# Nanobody substitutions at a helix-and-strand site of a Nif3-like protein

The target was a Nif3-like dinuclear metal center hexameric protein from Desulfovibrionaceae, possibly a single domain of it. The site combined helical surfaces with a β-strand and nearby loops.

Target sequence: MKQSELIALIERTAPLAIAAPWDKSGVQVASARQDINRLAVCLDPTPESIRIALSGGAEMILAHHPLTMEGRFTDRLDSYHEVLSLVFRADVPLYYGAYVP

Starting nanobody (VHH) sequence: EVQLVESGGGLVQPGGSLRLSCAASGRQHHIFIEGWFRQAPGKGRELVASIDDPDGETYYPDSVEGRFTISRDNAKRMVYLQMNSLRAEDTAVYYCAAIEFHKFIIFQIYWGQGTQVTVSS

Structure prediction before any mutation:
């Protein structure tokens, strides 16, 4: 399944609640990977959750909470930098889907 | 593994009806989302119907809403697409797809091989 097809299937079917104007669903880390056969779903995109997803063979990762709300420089060796390092090496897209209980 | 097999495609006149079926075989898994896609000649594949497992929430694009209905029979491991008021632009190969829970946080995605629907006078 192409990334766009998978995103359409999930977003249209599993109701992502209407987020506030500043709380947006979308691509957090882009990837040129076309075919997705394994999806990981996590609450927070932490280094631990990303490692679990990648070790499980995930080809795309959907997080309920965003990695970041806005673009930022990768100028610190923090969890943001570590997550990016993991997903870039694996060439796996990270997608954010807002959810309101 | 799980296999999805579509059936019920064929030739139909404009205004006619068809019911597509998608049979799941192999190991039983927890289904998260099921859907139908179609691909017309020379076009990209598009979502035409979907249903989620917990609540049975459905989605249809404007192009088919009111004409197409997705349903499922979990006891038979079947998903259906009822297509009414068919038009020439509905001519496509129709594919079923499923997202199934595989293990902790990991979901597996499956496609069927497709069934041809041809709407012509």
């Amino acid at each position: 399944m192409k990334q766009s097809e998978l995103i359409a299937l999930i977003e249209r079917t599993a109701p992502l609640a209407i987020a506030a104007p500043w709380d947006k669903s979308g691509v957090q880390v882009a990837s040129a990977r076309q075919d997705i056969n394994r999806l990981a779903v996590c609450l927070d995109p932490t280094p631990e959750s990303i490692r679990i997803a990648l070790s499980g063979g995930a080809e795309m990762i959907l997080a309920h909470h965003p990695l970041t709300m806005e673009g930022r420089f990768t100028d610190r060796l923090d969890s943001y930098h570590e997550v990016l390092s993991l997903v870039f090496r694996a060439d796996v897209p990270l997608y954010y889907g807002a959810y309101v209980p | 593994e799980v296999q999805l097999v579509e059936s019920g495609g064929g030739l139909v006149q404009p205004g006619g009806s068809l019911r597509l079926s998608c049979a799941a075989s192999g190991r039983q898994h927890h289904i998260f989302i099921e859907g139908w896609f179609r691909q017309a000649p020379g076009k990209g594949r598009e979502l035409v119907a979907s249903i989620d497992d917990p609540d049975g929430e459905t989605y249809y694009p404007d192009s088919v809403e009111g004409r197409f209905t997705i349903s499922r029979d979990n006891a038979k491991r079947m998903v259906y697409l009822q297509m009414n008021s068919l038009r020439a632009e509905d001519t496509a190969v129709y594919y079923c797809a499923a997202i199934e829970f595989h293990k902790f946080i990991i979901f597996q995605i499956y496609w069927g091989q497709g069934t041809q629907v041809t709407v012509s006078s």

All structures and binding outcomes here came from computation, not experiment. Numbering is sequential along each chain rather than by an antibody scheme, and residues belong to the binder unless marked as the target's.

In the starting model, CDR3 residues I105, F107 and I109 formed backbone hydrogen bonds with target V41, L39 and N37, respectively. Residues from the framework and all three CDRs covered the target helix spanning E5 to T13.

## The CDR3 strand and the adjoining helix contacts

Mutant I109V behaved as an improved binder in the prediction and became the running best. Valine kept the backbone bond to target N37 and the packing on target M1 and L6, but no longer reached target I36. The contacts did not explain the gain.

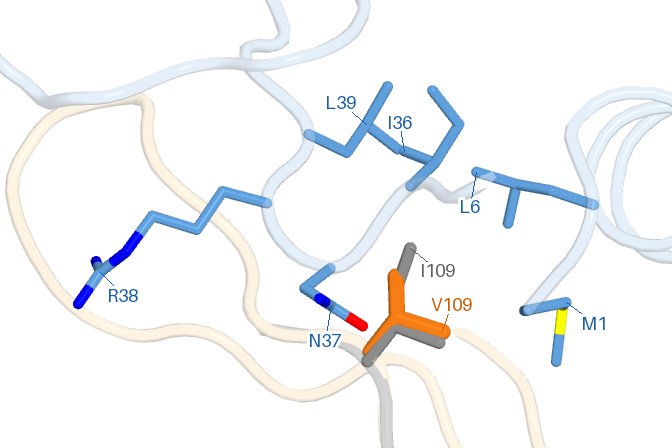
I109V near target M1, L6, I36 and N37, with the old side chain gray, the new one orange and target residues blue. Throughout, dashed lines are the polar contacts of just the one model drawn; the text counts only contacts that most of the models share.

When I105Y was introduced, the predicted verdict was impaired binding. The backbone bond to target V41 survived, but packing against target A40, I52 and A53 disappeared, as did that of R45 against target E5. The tyrosine ring probably fitted this small hydrophobic patch poorly.

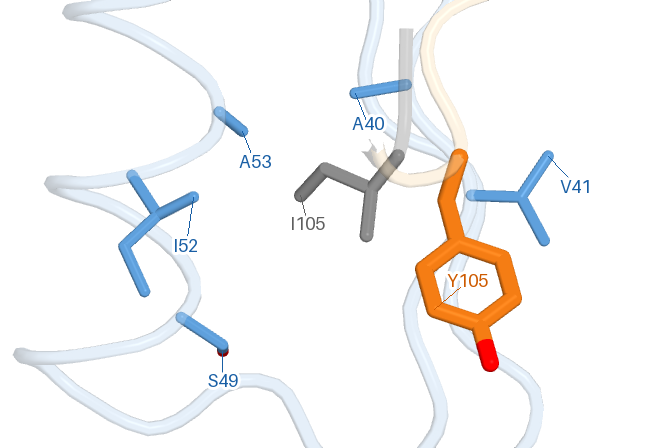
I105Y near target A40, V41, I52 and A53.

G35N, in CDR1, hurt predicted binding severely. Glycine had only grazed target L9, whereas asparagine packed against it. F32 gained target T13, but I33, R45 and L47 lost packing on target I10, E5 and R12, respectively. The added side chain may have disturbed how the helix was seated.

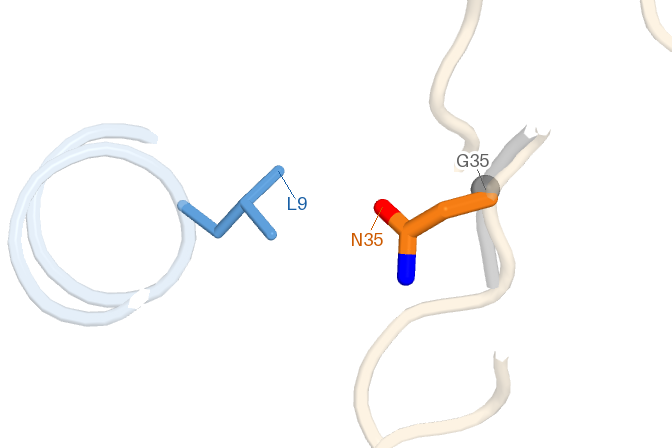
G35N beside target L9, with the earlier binder superposed on the new pose.

Mutant I33W + I105N + I106F + Q108T was modelled as a compromised binder. W33 exchanged target I10 and T13 for target M1, and N105 left the hydrophobic patch. F106 added target A53 and A58, while T108 retained only a hydrogen bond to target R38. The pose shifted and F37 lost its helix contacts, but no single substitution could be blamed.

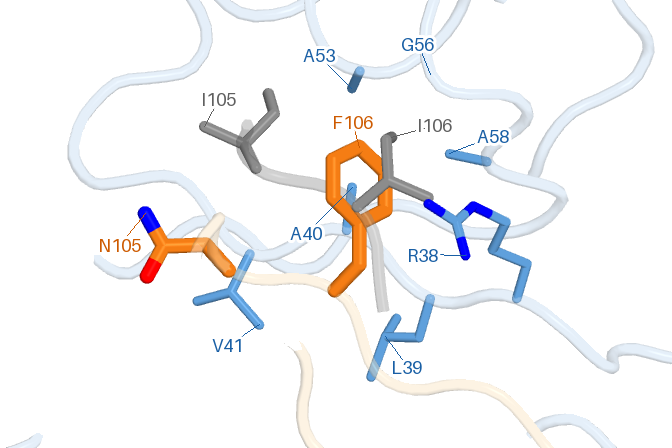
I106F and I105N near target R38, A40, V41, A53 and G56.

With F32L + I51V + I105T + F107L, the computed verdict was severe impairment, and no reliable complex emerged. Previously, F32 had rested on target P101, I105 on the hydrophobic patch and F107 on target V41, while I51 had grazed target T13. Shrinking several nonpolar side chains together may have removed too much packing.

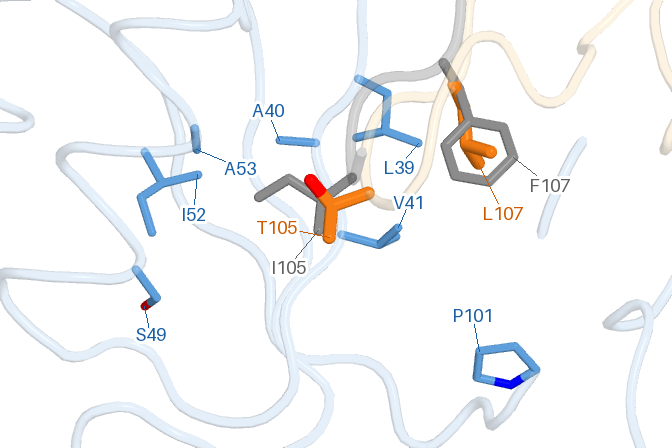
I105T and F107L near target L39, A40, V41 and I52.

## CDR2 and the end of the target helix

S50L + P54K + Y59F + I99V greatly hurt predicted binding and left the binder's placement uncertain. In the running best, S50 hydrogen-bonded to target T13, Y59 lay against target R12, and I99 covered target L6, L9 and I10; P54 had no stable contact. Losing the serine hydroxyl or shortening I99 could have contributed, although neither was tested alone.

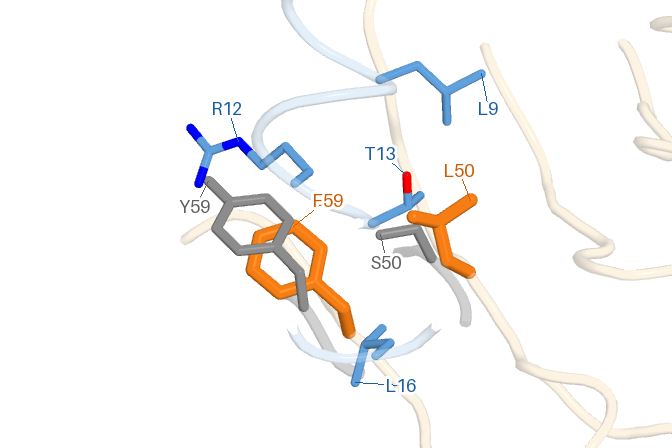
S50L and Y59F near target L9, R12 and T13.

Mutant F32N + D52I + Y59R + H102P behaved as a severely compromised binder in the calculation, with no dependable pose. F32 and Y59 had contacted target P101 and R12, whereas D52 and H102 had only brushed target T13 and R38. Repulsion between R59 and target R12, or a proline-distorted CDR3, offered possible explanations.

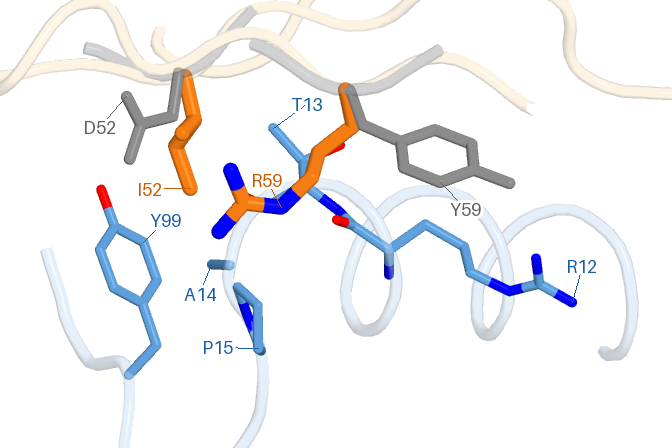
Y59R and D52I near target R12 and T13, with the mutant superposed on the earlier pose.

## Around target R38, V41 and T13

When Q108D was introduced, the predicted verdict was improvement, and it joined I109V in the running best. Glutamine had hydrogen-bonded to target R38 and the backbone of target N37. Aspartate instead formed a salt bridge with that arginine, suggesting that charge pairing outweighed the lost bond. I106 also gained packing on target A53, and W111 on target E5.

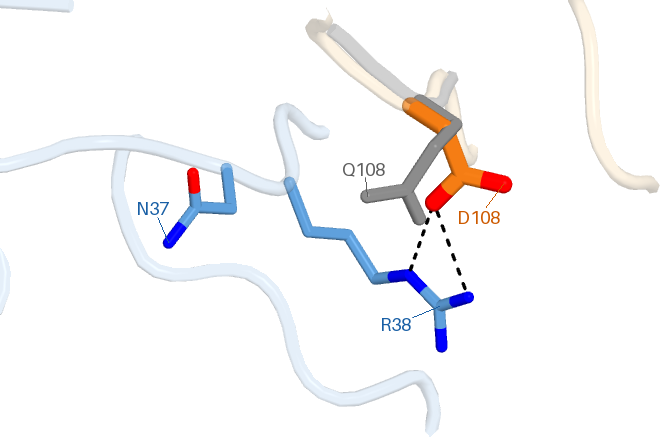
Q108D beside target N37 and R38.

F107V sharply hurt predicted binding, and the complex could not be placed reliably. Phenylalanine had lain against target V41 while its backbone bonded to target L39. Since valine offers the same backbone groups, the larger side chain was probably needed to support this pairing.

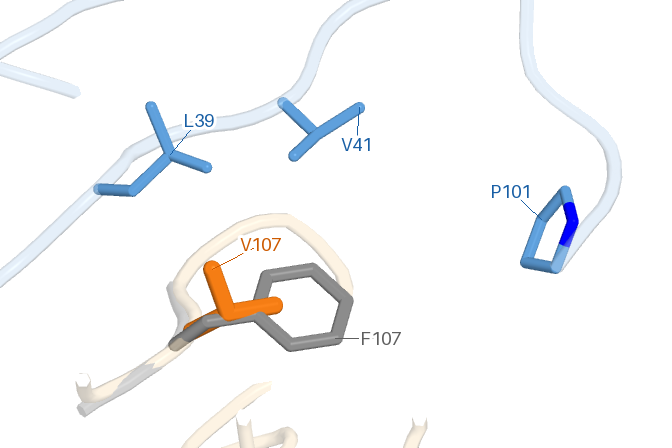
F107V near target L39, V41 and P101.

Mutant I33V was predicted to bind about as well as the running best and was not retained. Valine kept target L9 and T13 but lost target I10. L47 moved from target R12 to A8, and S50 released target T13. These particular helix contacts therefore appeared to allow some rearrangement.

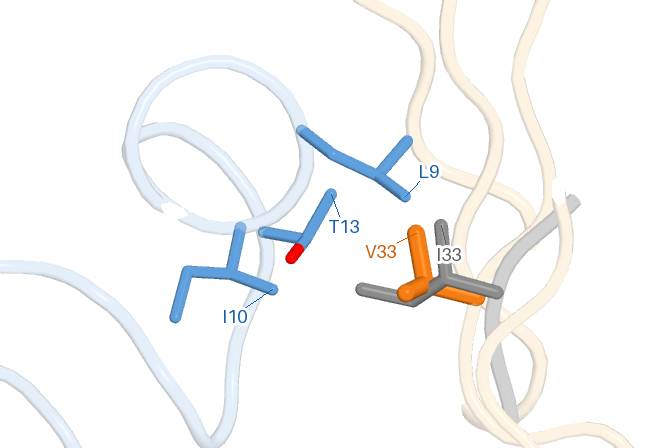
I33V near target L9, I10 and T13.

With H102G, the computed verdict was severe impairment, with no trustworthy pose. This CDR3 histidine had made only marginal contact with target R38, so direct contacts did not account for the loss. Glycine may have made the loop too flexible.

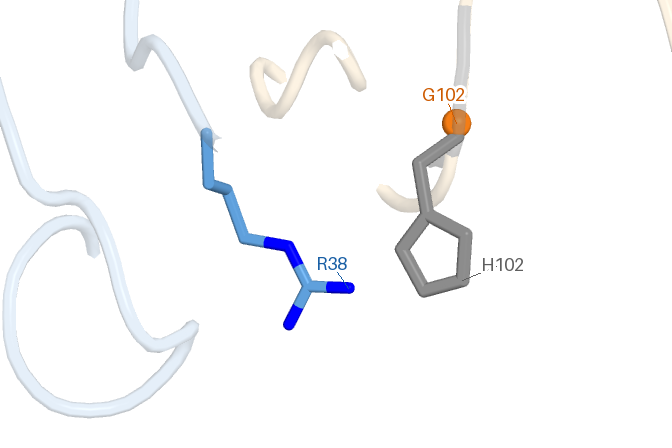
H102G beside target R38.

D108L hurt predicted binding greatly and left the complex unresolved. Leucine could supply neither aspartate's salt bridge to target R38 nor the hydrogen bond made by glutamine or threonine. The arginine apparently called for a polar partner.

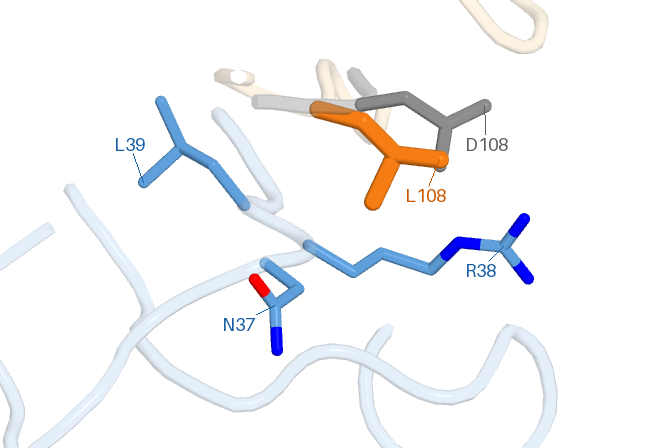
D108L near target N37, R38 and L39, with the mutant superposed on the earlier pose.

## The CDR3 strand and its flanks

Mutant H30S + I106L + F107Y + V109T behaved as an improved binder in the prediction, and all four substitutions were carried forward. T109 kept valine's packing on target M1 and L6 and its backbone bond to target N37, and added a hydrogen bond to the backbone of target I36. Y107 preserved phenylalanine's contacts, L106 kept target R38, A40 and G56 but lost target A53, and position 30 still had no stable contact. Elsewhere, H102 packed against and hydrogen-bonded to target R38, while I105 lost packing on target V41. The new hydrogen bonds plausibly helped, but no substitution was isolated.

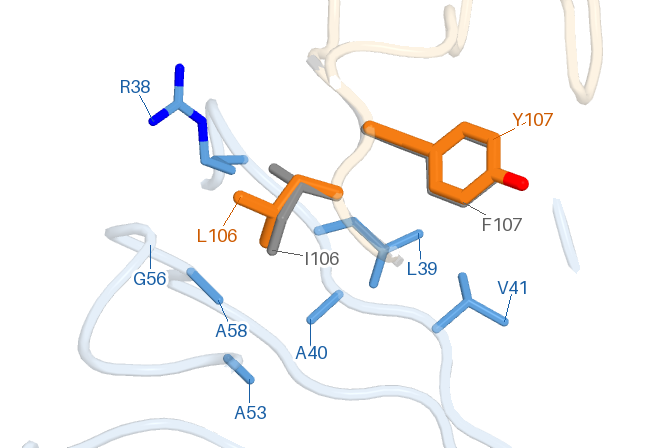
I106L and F107Y near target R38, L39, A40, V41 and G56.

When I51L + I99F + T109F + Y110H was introduced, the predicted verdict was severe impairment. F99 traded target I10 for L39, and F109 traded target L6 for L9 and lost the bond to target I36. Positions 51 and 110 gave up marginal contacts with target T13 and M1. Despite some new packing elsewhere, I33 lost target I10 and S50 its bond to target T13. Two added rings may have crowded the helix.

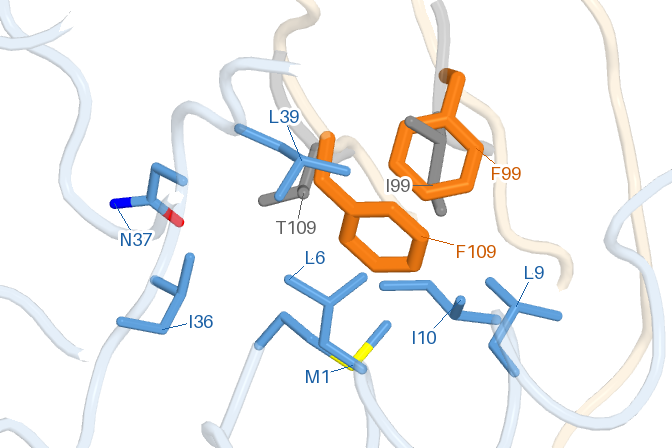
T109F and I99F near target M1, L6, L9, I10 and L39.

I51G + A97L + L106D + Y107F badly hurt predicted binding, and no credible pose was found. I51 and A97 had scarcely reached target T13 and M1, while L106 had packed on target R38, A40 and G56. Phenylalanine had already served at 107 with the same contacts as tyrosine. Likelier causes were a charge on the partly nonpolar surface under 106, or disturbance of the nanobody fold at 51 and 97.

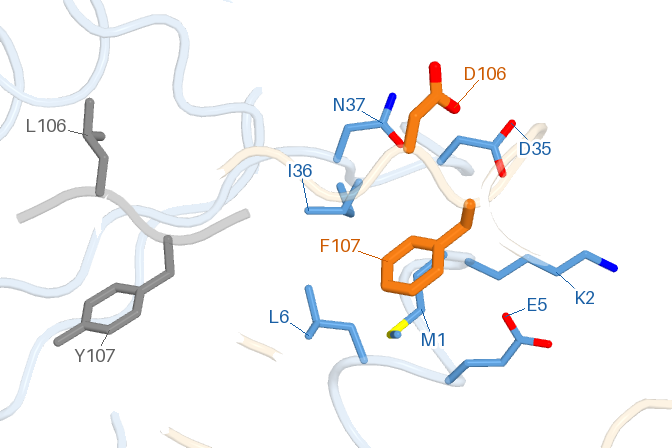
Y107F and L106D, with the mutant superposed on the earlier pose and target M1, L6, I36 and N37 drawn.

Mutant F104Y was modelled as roughly equivalent to the running best and was not adopted. Both rings rested on target I52, and the hydroxyl added no evident interaction.

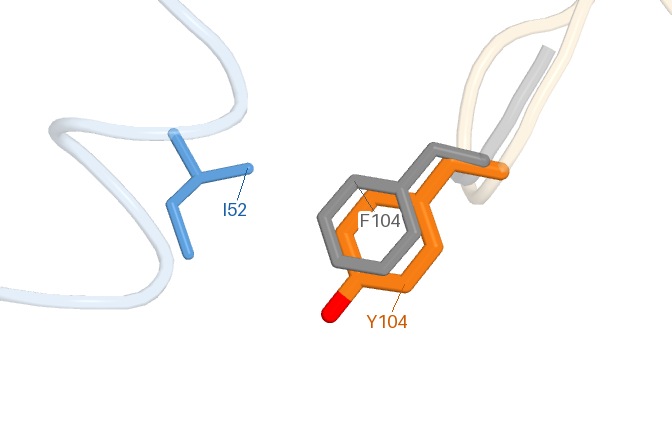
F104Y beside target I52.

## The whole interface

The best design carried H30S + I106L + F107Y + Q108D + I109T relative to the start. Its predicted binding was far better, and its interface was modelled with confidence.

Final sequence: EVQLVESGGGLVQPGGSLRLSCAASGRQHSIFIEGWFRQAPGKGRELVASIDDPDGETYYPDSVEGRFTISRDNAKRMVYLQMNSLRAEDTAVYYCAAIEFHKFILYDTYWGQGTQVTVSS

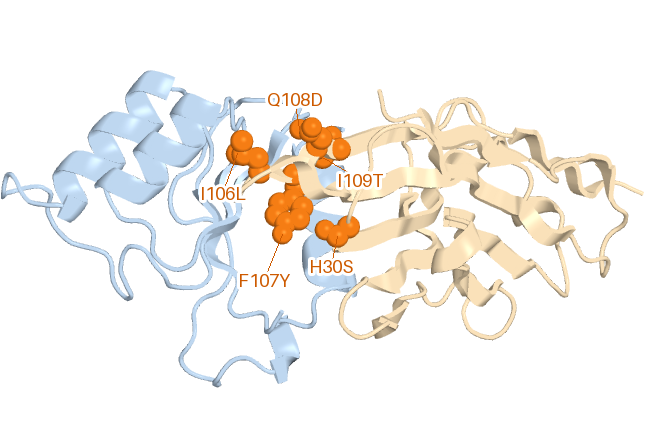
The final complex, with the target pale blue, the binder pale orange and side chains that differ from the start as orange spheres.

The predictions favored a CDR3 strand whose positions 105, 107 and 109 paired with the backbone of target V41, L39 and N37. Along it, they preferred isoleucine at 105, a hydrophobic residue at 106, an aromatic ring at 107 and aspartate at 108, opposite target R38. Position 109 suited a small β-branched residue, with threonine also able to bond to the backbone of target I36. Histidine was retained at 102, and either phenylalanine or tyrosine served at 104. Against the target helix, the favored surface had isoleucine or valine at 33 and glycine at 35, alongside the unchanged F37, L47 and I99.

Single substitutions argued against tyrosine at 105, valine at 107, leucine at 108, glycine at 102 and added bulk at 35. Large rings at 33, 99 and 109 and small polar residues at 105 or 106 also appeared unfavorable in the predictions, although they were tested only in combinations.